# Reading an antibody interface with shikimate kinase

The target, shikimate kinase: MDLVVVNFMEDNQAGVSRLISEFLHRPVTDLNQEIVNLSGQTMDELTMSRGEENLRQIEHDVFGAKLAERNVVLTAPSHVLTRYENLKMLQETGAFVVVLKDQKNADKTFEAMLEQNFGHDRMIDAAELSTKEAARRVAACWSTQKAA

The starting antibody Fv: VH: EVQLQESGPSLVKPSQTLSLTCSVTGDSIRNNRWSWIRKFPGNKLEYMGYINSSGSTYYHPSLKSRISITRDTSKNQHYLQLSSVTTEDTATYYCANGYGEYWGEGTLVTVSA VL: DIVLTQSPATLSVTPGDSVSLSCRASQSVDELLHWYQQKSHESPRLLIKYADERASGIPSRFSGSGSGTDFTLSINSVETEDFGMYFCQQRFQPPFTFGGGTKLEIK

Co-folded model of the target and the binder:
Amino acid sequence: MDLVVVNFMEDNQAGVSRLISEFLHRPVTDLNQEIVNLSGQTMDELTMSRGEENLRQIEHDVFGAKLAERNVVLTAPSHVLTRYENLKMLQETGAFVVVLKDQKNADKTFEAMLEQNFGHDRMIDAAELSTKEAARRVAACWSTQKAA
Amino acid sequence: EVQLQESGPSLVKPSQTLSLTCSVTGDSIRNNRWSWIRKFPGNKLEYMGYINSSGSTYYHPSLKSRISITRDTSKNQHYLQLSSVTTEDTATYYCANGYGEYWGEGTLVTVSA
Amino acid sequence: DIVLTQSPATLSVTPGDSVSLSCRASQSVDELLHWYQQKSHESPRLLIKYADERASGIPSRFSGSGSGTDFTLSINSVETEDFGMYFCQQRFQPPFTFGGGTKLEIK
Repeated sequence: MDLVVVNFMEDNQAGVSRLISEFLHRPVTDLNQEIVNLSGQTMDELTMSRGEENLRQIEHDVFGAKLAERNVVLTAPSHVLTRYENLKMLQETGAFVVVLKDQKNADKTFEAMLEQNFGHDRMIDAAELSTKEAARRVAACWSTQKAA
Repeated sequence: EVQLQESGPSLVKPSQTLSLTCSVTGDSIRNNRWSWIRKFPGNKLEYMGYINSSGSTYYHPSLKSRISITRDTSKNQHYLQLSSVTTEDTATYYCANGYGEYWGEGTLVTVSA
Repeated sequence: DIVLTQSPATLSVTPGDSVSLSCRASQSVDELLHWYQQKSHESPRLLIKYADERASGIPSRFSGSGSGTDFTLSINSVETEDFGMYFCQQRFQPPFTFGGGTKLEIK
């Protein structure tokens, strides 16, 4: 079963990914880092060279390819699920989804939609958590599901 | 309790291949990441590389052309090979789990003519 | 590679003193910083994991702090068994580099 972490916290994505990998003892794919690795360009460079629409398509393609690998741990920024096709892929693959919320500056309608789709127990309020605390809560959430 | 023990020759000649074995007891090597670290004279530690539970590897870029880390899950062992050694490869070699919780006792390998 | 700079290189103290050892990273490693102790003729021993969490069996006189680029290992009331080498290691990105070490020695 895939674990997919949707992160609203914009400035800690790499650290969260590494800490989740450390705590679960599993490789974690960070979607942005995977795109950087495959393209040889930073996300800023890709935005400048390819434009927003092409970047969203690259995200979609890489996201789908990683989900198809089964038994992966994938972290992604929250905007990836604003694209309906990505949300649909998560629902159809049966991935275990955990959301790291940012209560202070998040789109409340979008967060509510995610809660409706994945459940209240998959939503972690991370606004006042350190990167390590956020990663620990994700790991705990996954471990509780495995025990159930 | 998880325990690790390095074994192999203590003396290797320049240009030969250094081969070491790490024997693990108390857990299956499938369940963890396994690393090799070496300590040079003068107390400098170098992270050499690891093998994941999937069997995939990572190698330090400076060693990538000479290093191989492999495993035999049926023997619960993992292995280090370092080819084309020089006197600068003289060090104490440790195996450890990839998260630094468990270390072997270390084995001094001297590279000398 | 992420470079870790430890200071001081050597710290001479009397048992009972309290000391702080510094580790500075060339770029942010978030909280992914471990501290190890290595006494003569022994293997490295994990003391502090993820900047501030004592590993199992580590006495409470050891503590860690910091995040990002600046990290500190503190030893409150040094005991004679604490003399030896101390290394930091970052685990933010491979290769998981170590600092050059601080030698804690008796004055």

Numbering runs sequentially along each chain. Antibody residues are marked heavy or light, and all others belong to the target.

The site spans a helical stretch from Ala14 to Leu24, the following loop of His25, Arg26 and Pro27, and a second helical patch bearing Thr131, Lys132 and Arg136. The light chain makes most of the starting contacts, including salt bridges from light Arg91 to Glu22, light Asp52 to Lys132, and light Glu53 to Lys132 and Arg136. Every structure and binding change described here is a computational prediction, not an experimental observation.

## Step 1: Heavy Y99I

Heavy Tyr99, in CDR-H3, rests against target Glu22 and His25. With isoleucine here, the design is a better predicted binder and becomes the current lead. The new side chain only grazes Glu22, but heavy Arg33 gains a hydrogen bond to the Ser21 backbone, and heavy Asn52 now meets His25. Removing the bulky ring may let the neighbouring loops settle against the target.

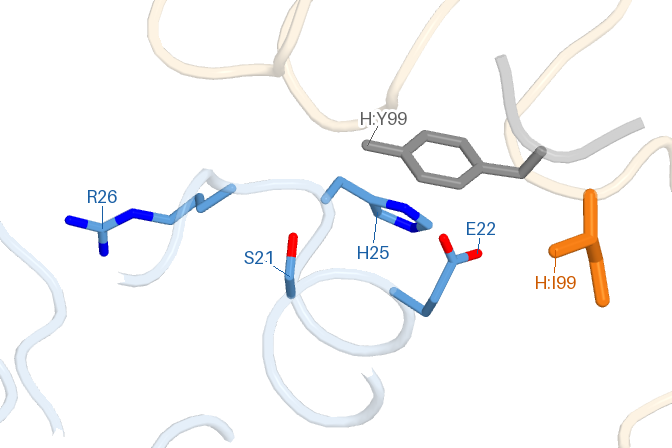
Heavy Y99I is shown with the old side chain in gray, the new one in orange, and target Ser21, Glu22, His25 and Arg26 in blue. Each close-up shows one of several predicted models, with close polar atoms joined by dashes; a bond that most other predictions lack is treated as absent in the text.

## Step 2: Heavy I99V

Heavy Ile99, in marginal contact with Glu22, is shortened to valine. Predicted binding is improved, and the mutation is kept. Valine has no consistent target contact, while light Asp30 gains a hydrogen bond to Thr131 and light Glu31 gains one to that residue's backbone. The benefit seems indirect: less bulk here may allow the whole Fv to seat more favorably.

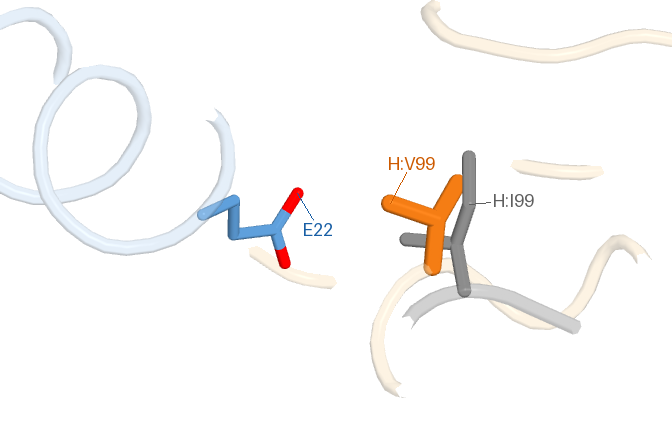
Heavy I99V is shown with target Glu22.

## Step 3: Light Y50H

Light Tyr50, in CDR-L2, lies against Leu19 and Phe23 and hydrogen-bonds to Glu22, while its backbone bonds to Lys132. Histidine makes a much poorer predicted binder, so tyrosine stays. The variant cannot be placed reliably on the target, leaving its contacts unknown. A plausible reading is that histidine cannot both cover the hydrophobic patch and reach Glu22.

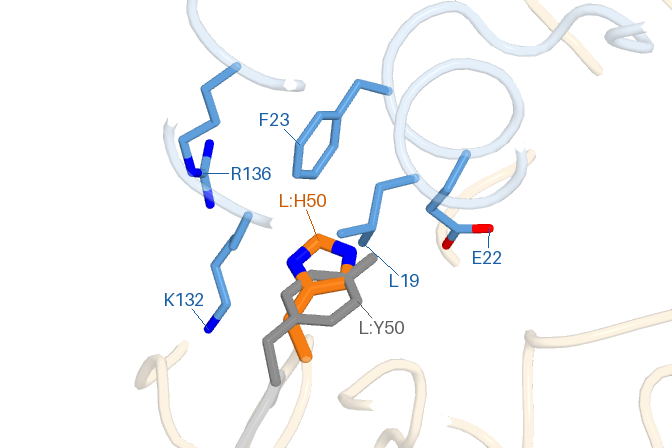
Light Y50H appears among target Leu19, Glu22, Phe23, Lys132 and Arg136.

## Step 4: Heavy N52D

In the current lead, heavy Asn52 of CDR-H2 sits against Arg26 and Pro27. Aspartate keeps its shape and adds a negative charge. Predicted binding is sharply reduced, and the mutation is dropped. No dependable bound structure emerges to explain why. The position may need the neutral amide, even with a target arginine nearby.

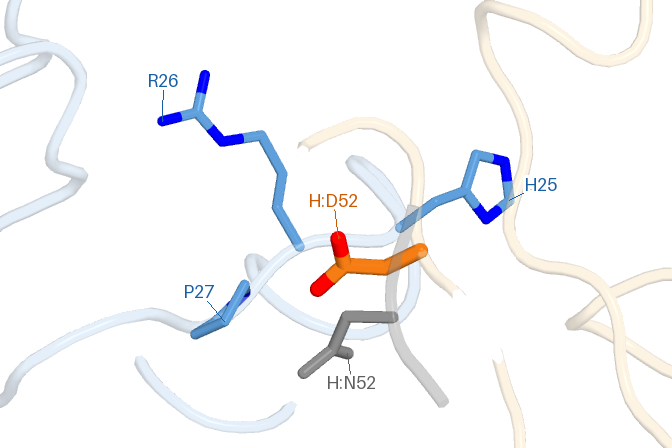
Heavy N52D is drawn beside target His25, Arg26 and Pro27.

## Step 5: Light F92A

Light Phe92, in CDR-L3, covers Ala14 and Gly15 and hydrogen-bonds through its backbone to Arg18. Cutting it back to alanine gives a far poorer predicted binder, which is set aside. Alanine scarcely reaches Arg18, and light Asp30 and light Glu31 lose their bonds to Thr131, although light Tyr50 gains packing against Lys132. The ring probably steadies the light chain by lying on the flat surface that small residues leave on a helix.

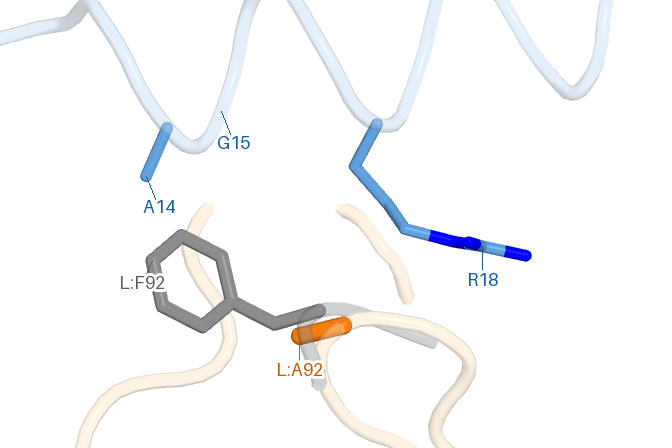
Light F92A is shown with target Ala14, Gly15 and Arg18.

## Step 6: Light E31R

Light Glu31, in CDR-L1, hydrogen-bonds to the backbone of Thr131 and Lys132 and leans on Lys132. Arginine reverses its charge. Predicted binding is greatly reduced, and the current lead stands. The variant's position on the target is uncertain, but arginine cannot accept hydrogen bonds as a carboxylate does, and Lys132 would likely repel it.

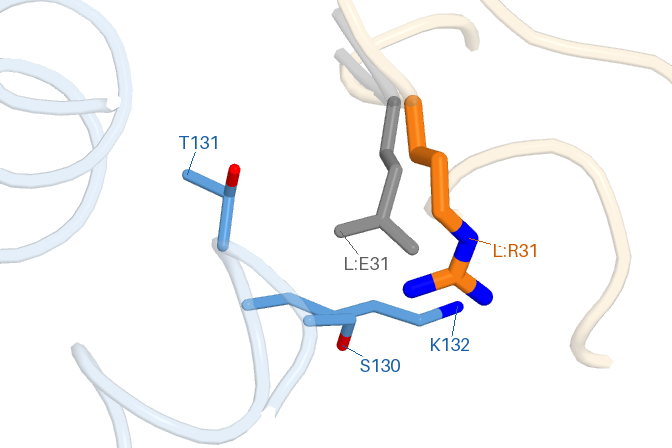
Light E31R is overlaid on the earlier design's pose, near target Ser130, Thr131 and Lys132.

## Step 7: Light L32I

Light Leu32, also in CDR-L1, nestles against Arg18 and Leu19. Its isomer isoleucine gives a poorer predicted binder, so leucine is retained. Isoleucine touches the same residues, yet the Thr131 hydrogen bonds from light Asp30 and light Glu31 disappear. Branching closer to the backbone may nudge these neighbours out of position.

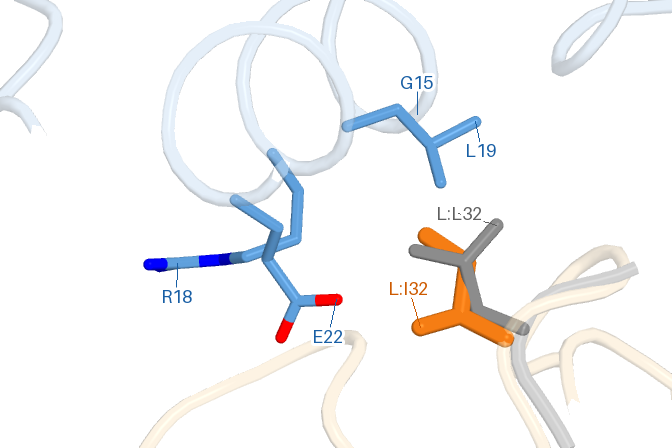
Light L32I appears with target Gly15, Arg18, Leu19 and Glu22.

## Step 8: Heavy S54D

Heavy Ser54, in CDR-H2, just brushes Pro27. With aspartate, predicted binding is improved, and this design becomes the current lead. Aspartate has the same faint contact with Pro27, so the contacts do not explain the gain.

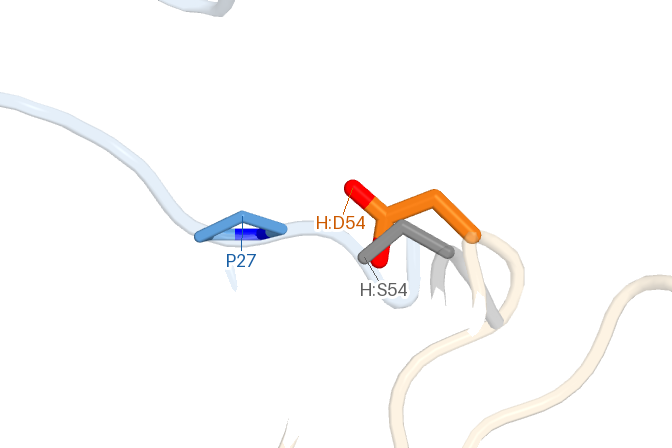
Heavy S54D is drawn beside target Pro27.

## Step 9: Heavy R33I

Heavy Arg33, in CDR-H1, hydrogen-bonds to the Ser21 side chain and the backbone of Ser21 and Arg26, and lies against His25. The isoleucine variant is a much poorer predicted binder and is discarded. It keeps the His25 contact but none of those bonds. Heavy Asn52 also slips off His25 and Arg26, and heavy Ser53 loses its backbone bond to His25. New packing, of heavy Asn32 on His25 and light Tyr50 on Lys132, does not compensate. Arginine's long, hydrogen-donating side chain appears to hold the target loop against the heavy chain.

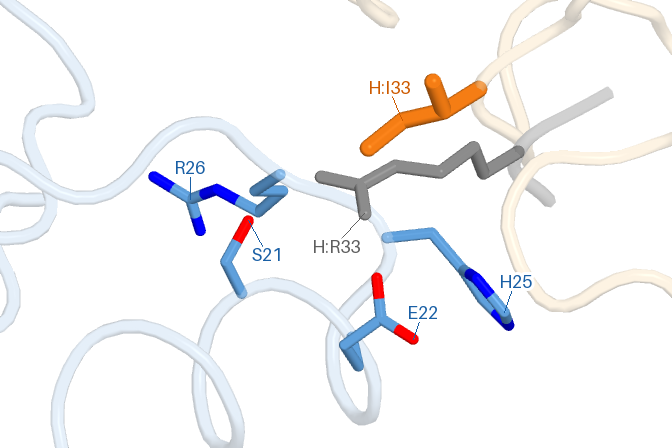
Heavy R33I is shown with target Ser21, Glu22, His25 and Arg26.

## Step 10: Heavy S56W

Heavy Ser56, in CDR-H2, makes only glancing contact with Pro27. Tryptophan offers a much larger surface. Predicted binding is strongly reduced, and serine stays. The ring finds no lasting partner on the target, and light Tyr50 loses its packing against Glu22. The bulk may disturb how the Fv sits, though these contacts hardly account for so large a loss.

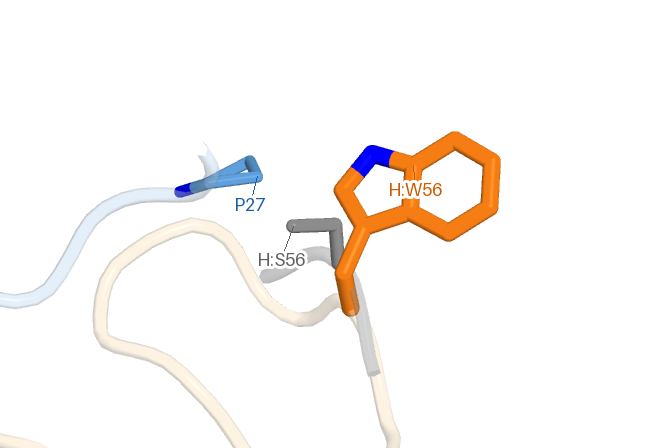
Heavy S56W appears with target Pro27.

## Step 11: Heavy D54T

Heavy Asp54, at the fringe of Pro27, is exchanged for neutral threonine. Predicted binding is essentially unchanged, and the current lead keeps aspartate. Threonine skims His25, Arg26 and Pro27. Since it does about as well, negative charge alone is unlikely to explain the gain in step 8.

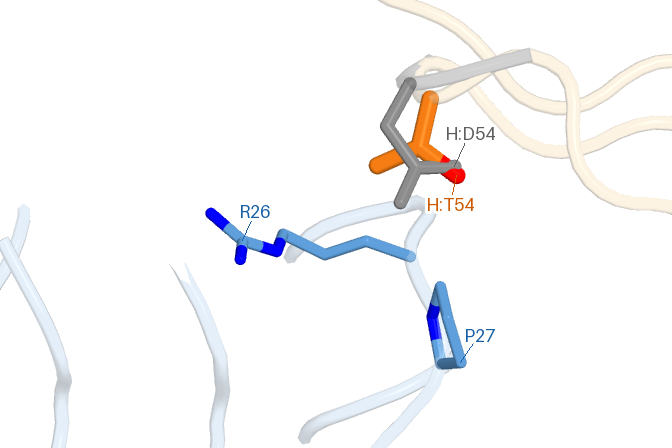
Heavy D54T is drawn near target Arg26 and Pro27.

## Step 12: Heavy N52L

Heavy Asn52 now contacts His25 as well as Arg26 and Pro27. Leucine, similarly branched but nonpolar, makes a far poorer predicted binder and is not kept. It retains Arg26 and Pro27 but loses its packing against His25, as do heavy Arg33 and heavy Ser53. Heavy Arg33 gains a salt bridge with Glu22 while approaching the like-charged Arg18, and light Asp30 loses its bond to Thr131. Together with step 4, this suggests that the position needs a side chain both polar and uncharged.

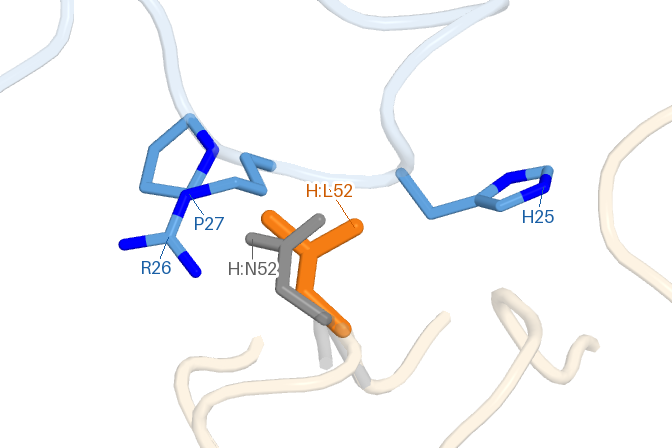
Heavy N52L is shown beside target His25, Arg26 and Pro27.

## Step 13: Light Y50K

Light Tyr50 lies across Leu19, Glu22 and Phe23, with its hydrogen bonds to Glu22 and Lys132 intact. Lysine brings a flexible, positive side chain near the acidic Glu22. Predicted binding is greatly reduced, so the current lead stays. No trustworthy bound arrangement is found. Any attraction to Glu22 presumably fails to replace the ring's packing.

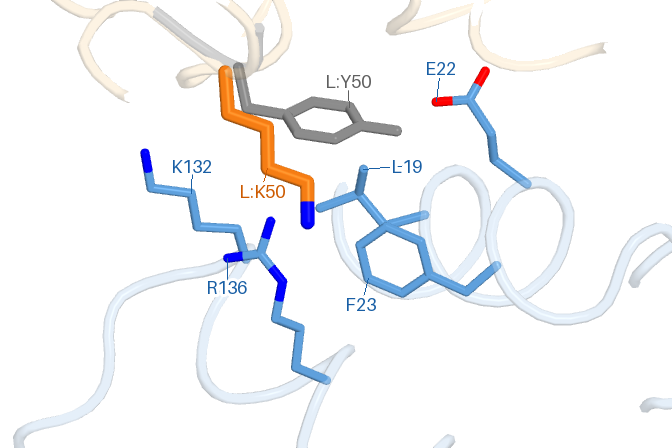
Light Y50K is overlaid on the earlier design's pose, among target Leu19, Glu22, Phe23, Lys132 and Arg136.

## Step 14: Heavy N32G

Heavy Asn32, in CDR-H1, has only slight contact with His25, and glycine removes its side chain. Predicted binding is about the same, and the mutation is not carried forward. Glycine still grazes His25, though heavy Ser53 loses its packing there. The asparagine side chain seems to contribute little.

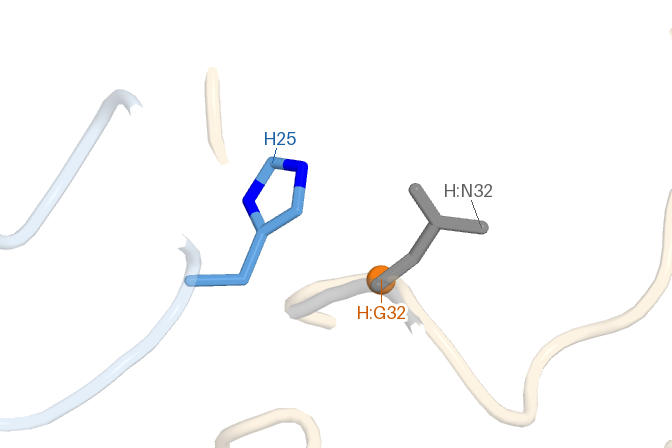
Heavy N32G appears beside target His25.

## Step 15: Light Y50R

Arginine, with its flat, charged tip, replaces light Tyr50 where it meets Leu19, Glu22, Phe23 and Lys132. The result is a much poorer predicted binder, and tyrosine remains. The modelled complex is too uncertain to read contacts from. With histidine and lysine also faring badly, the likely requirement is tyrosine's combination of a broad ring and a hydroxyl.

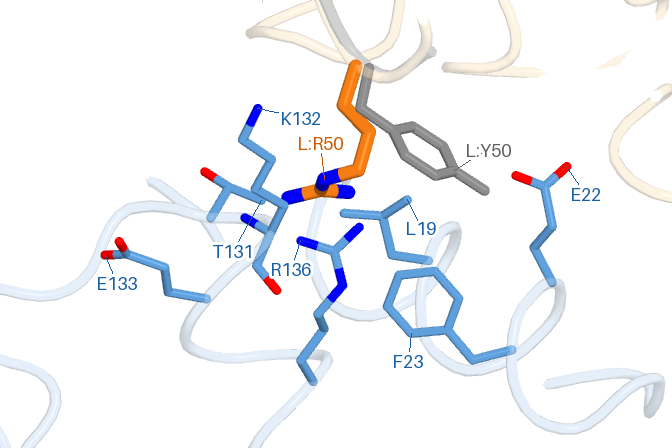
Light Y50R is overlaid on the earlier design's pose, with target residues including Leu19, Glu22, Phe23 and Lys132.

## What this target wants from a binder

The best design overall comes from step 8. It carries heavy Y99V and heavy S54D and is a far better predicted binder than the start.

Its sequence: VH: EVQLQESGPSLVKPSQTLSLTCSVTGDSIRNNRWSWIRKFPGNKLEYMGYINSDGSTYYHPSLKSRISITRDTSKNQHYLQLSSVTTEDTATYYCANGVGEYWGEGTLVTVSA VL: DIVLTQSPATLSVTPGDSVSLSCRASQSVDELLHWYQQKSHESPRLLIKYADERASGIPSRFSGSGSGTDFTLSINSVETEDFGMYFCQQRFQPPFTFGGGTKLEIK

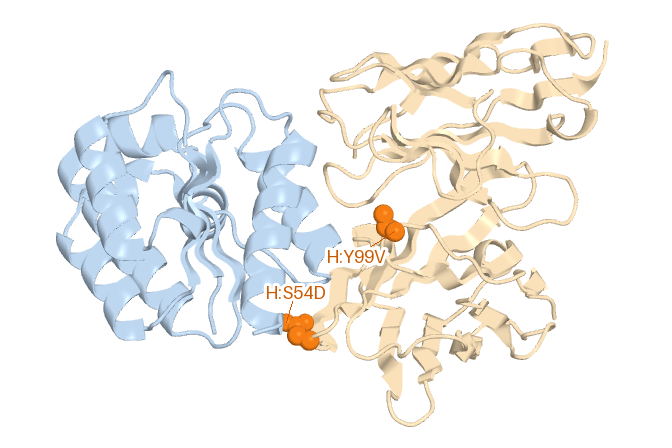
The whole final complex shows the target in pale blue, the antibody in pale orange, and the side chains that differ from the start as orange spheres.

On the light chain, the predictions favor aromatic and aliphatic packing along the target helix: light Phe92 over Ala14 and Gly15, light Leu32 against Arg18 and Leu19, and light Tyr50 across Leu19, Glu22 and Phe23. They also favor an acidic face toward Thr131, Lys132 and Arg136, supplied by light Asp30, Glu31, Asp52 and Glu53, although only light Glu31 is tested by mutation. Light Arg91 pairs with Glu22, and light Pro94 and light Phe96 contact Arg18, all likewise untested.

On the heavy chain, they favor hydrogen bonding from heavy Arg33 and a neutral amide at heavy position 52, which join heavy Ser53 in holding the His25 loop. Heavy position 99 does best with a small residue, valine among those tried, and heavy position 54 takes aspartate or threonine about equally well.

The predictions argue against positive charge at light positions 31 and 50, replacing the rings of light Tyr50 or light Phe92, and isoleucine at light position 32. They also disfavor nonpolar replacements at heavy positions 33 and 52, aspartate at heavy position 52, and a bulky ring at heavy position 56.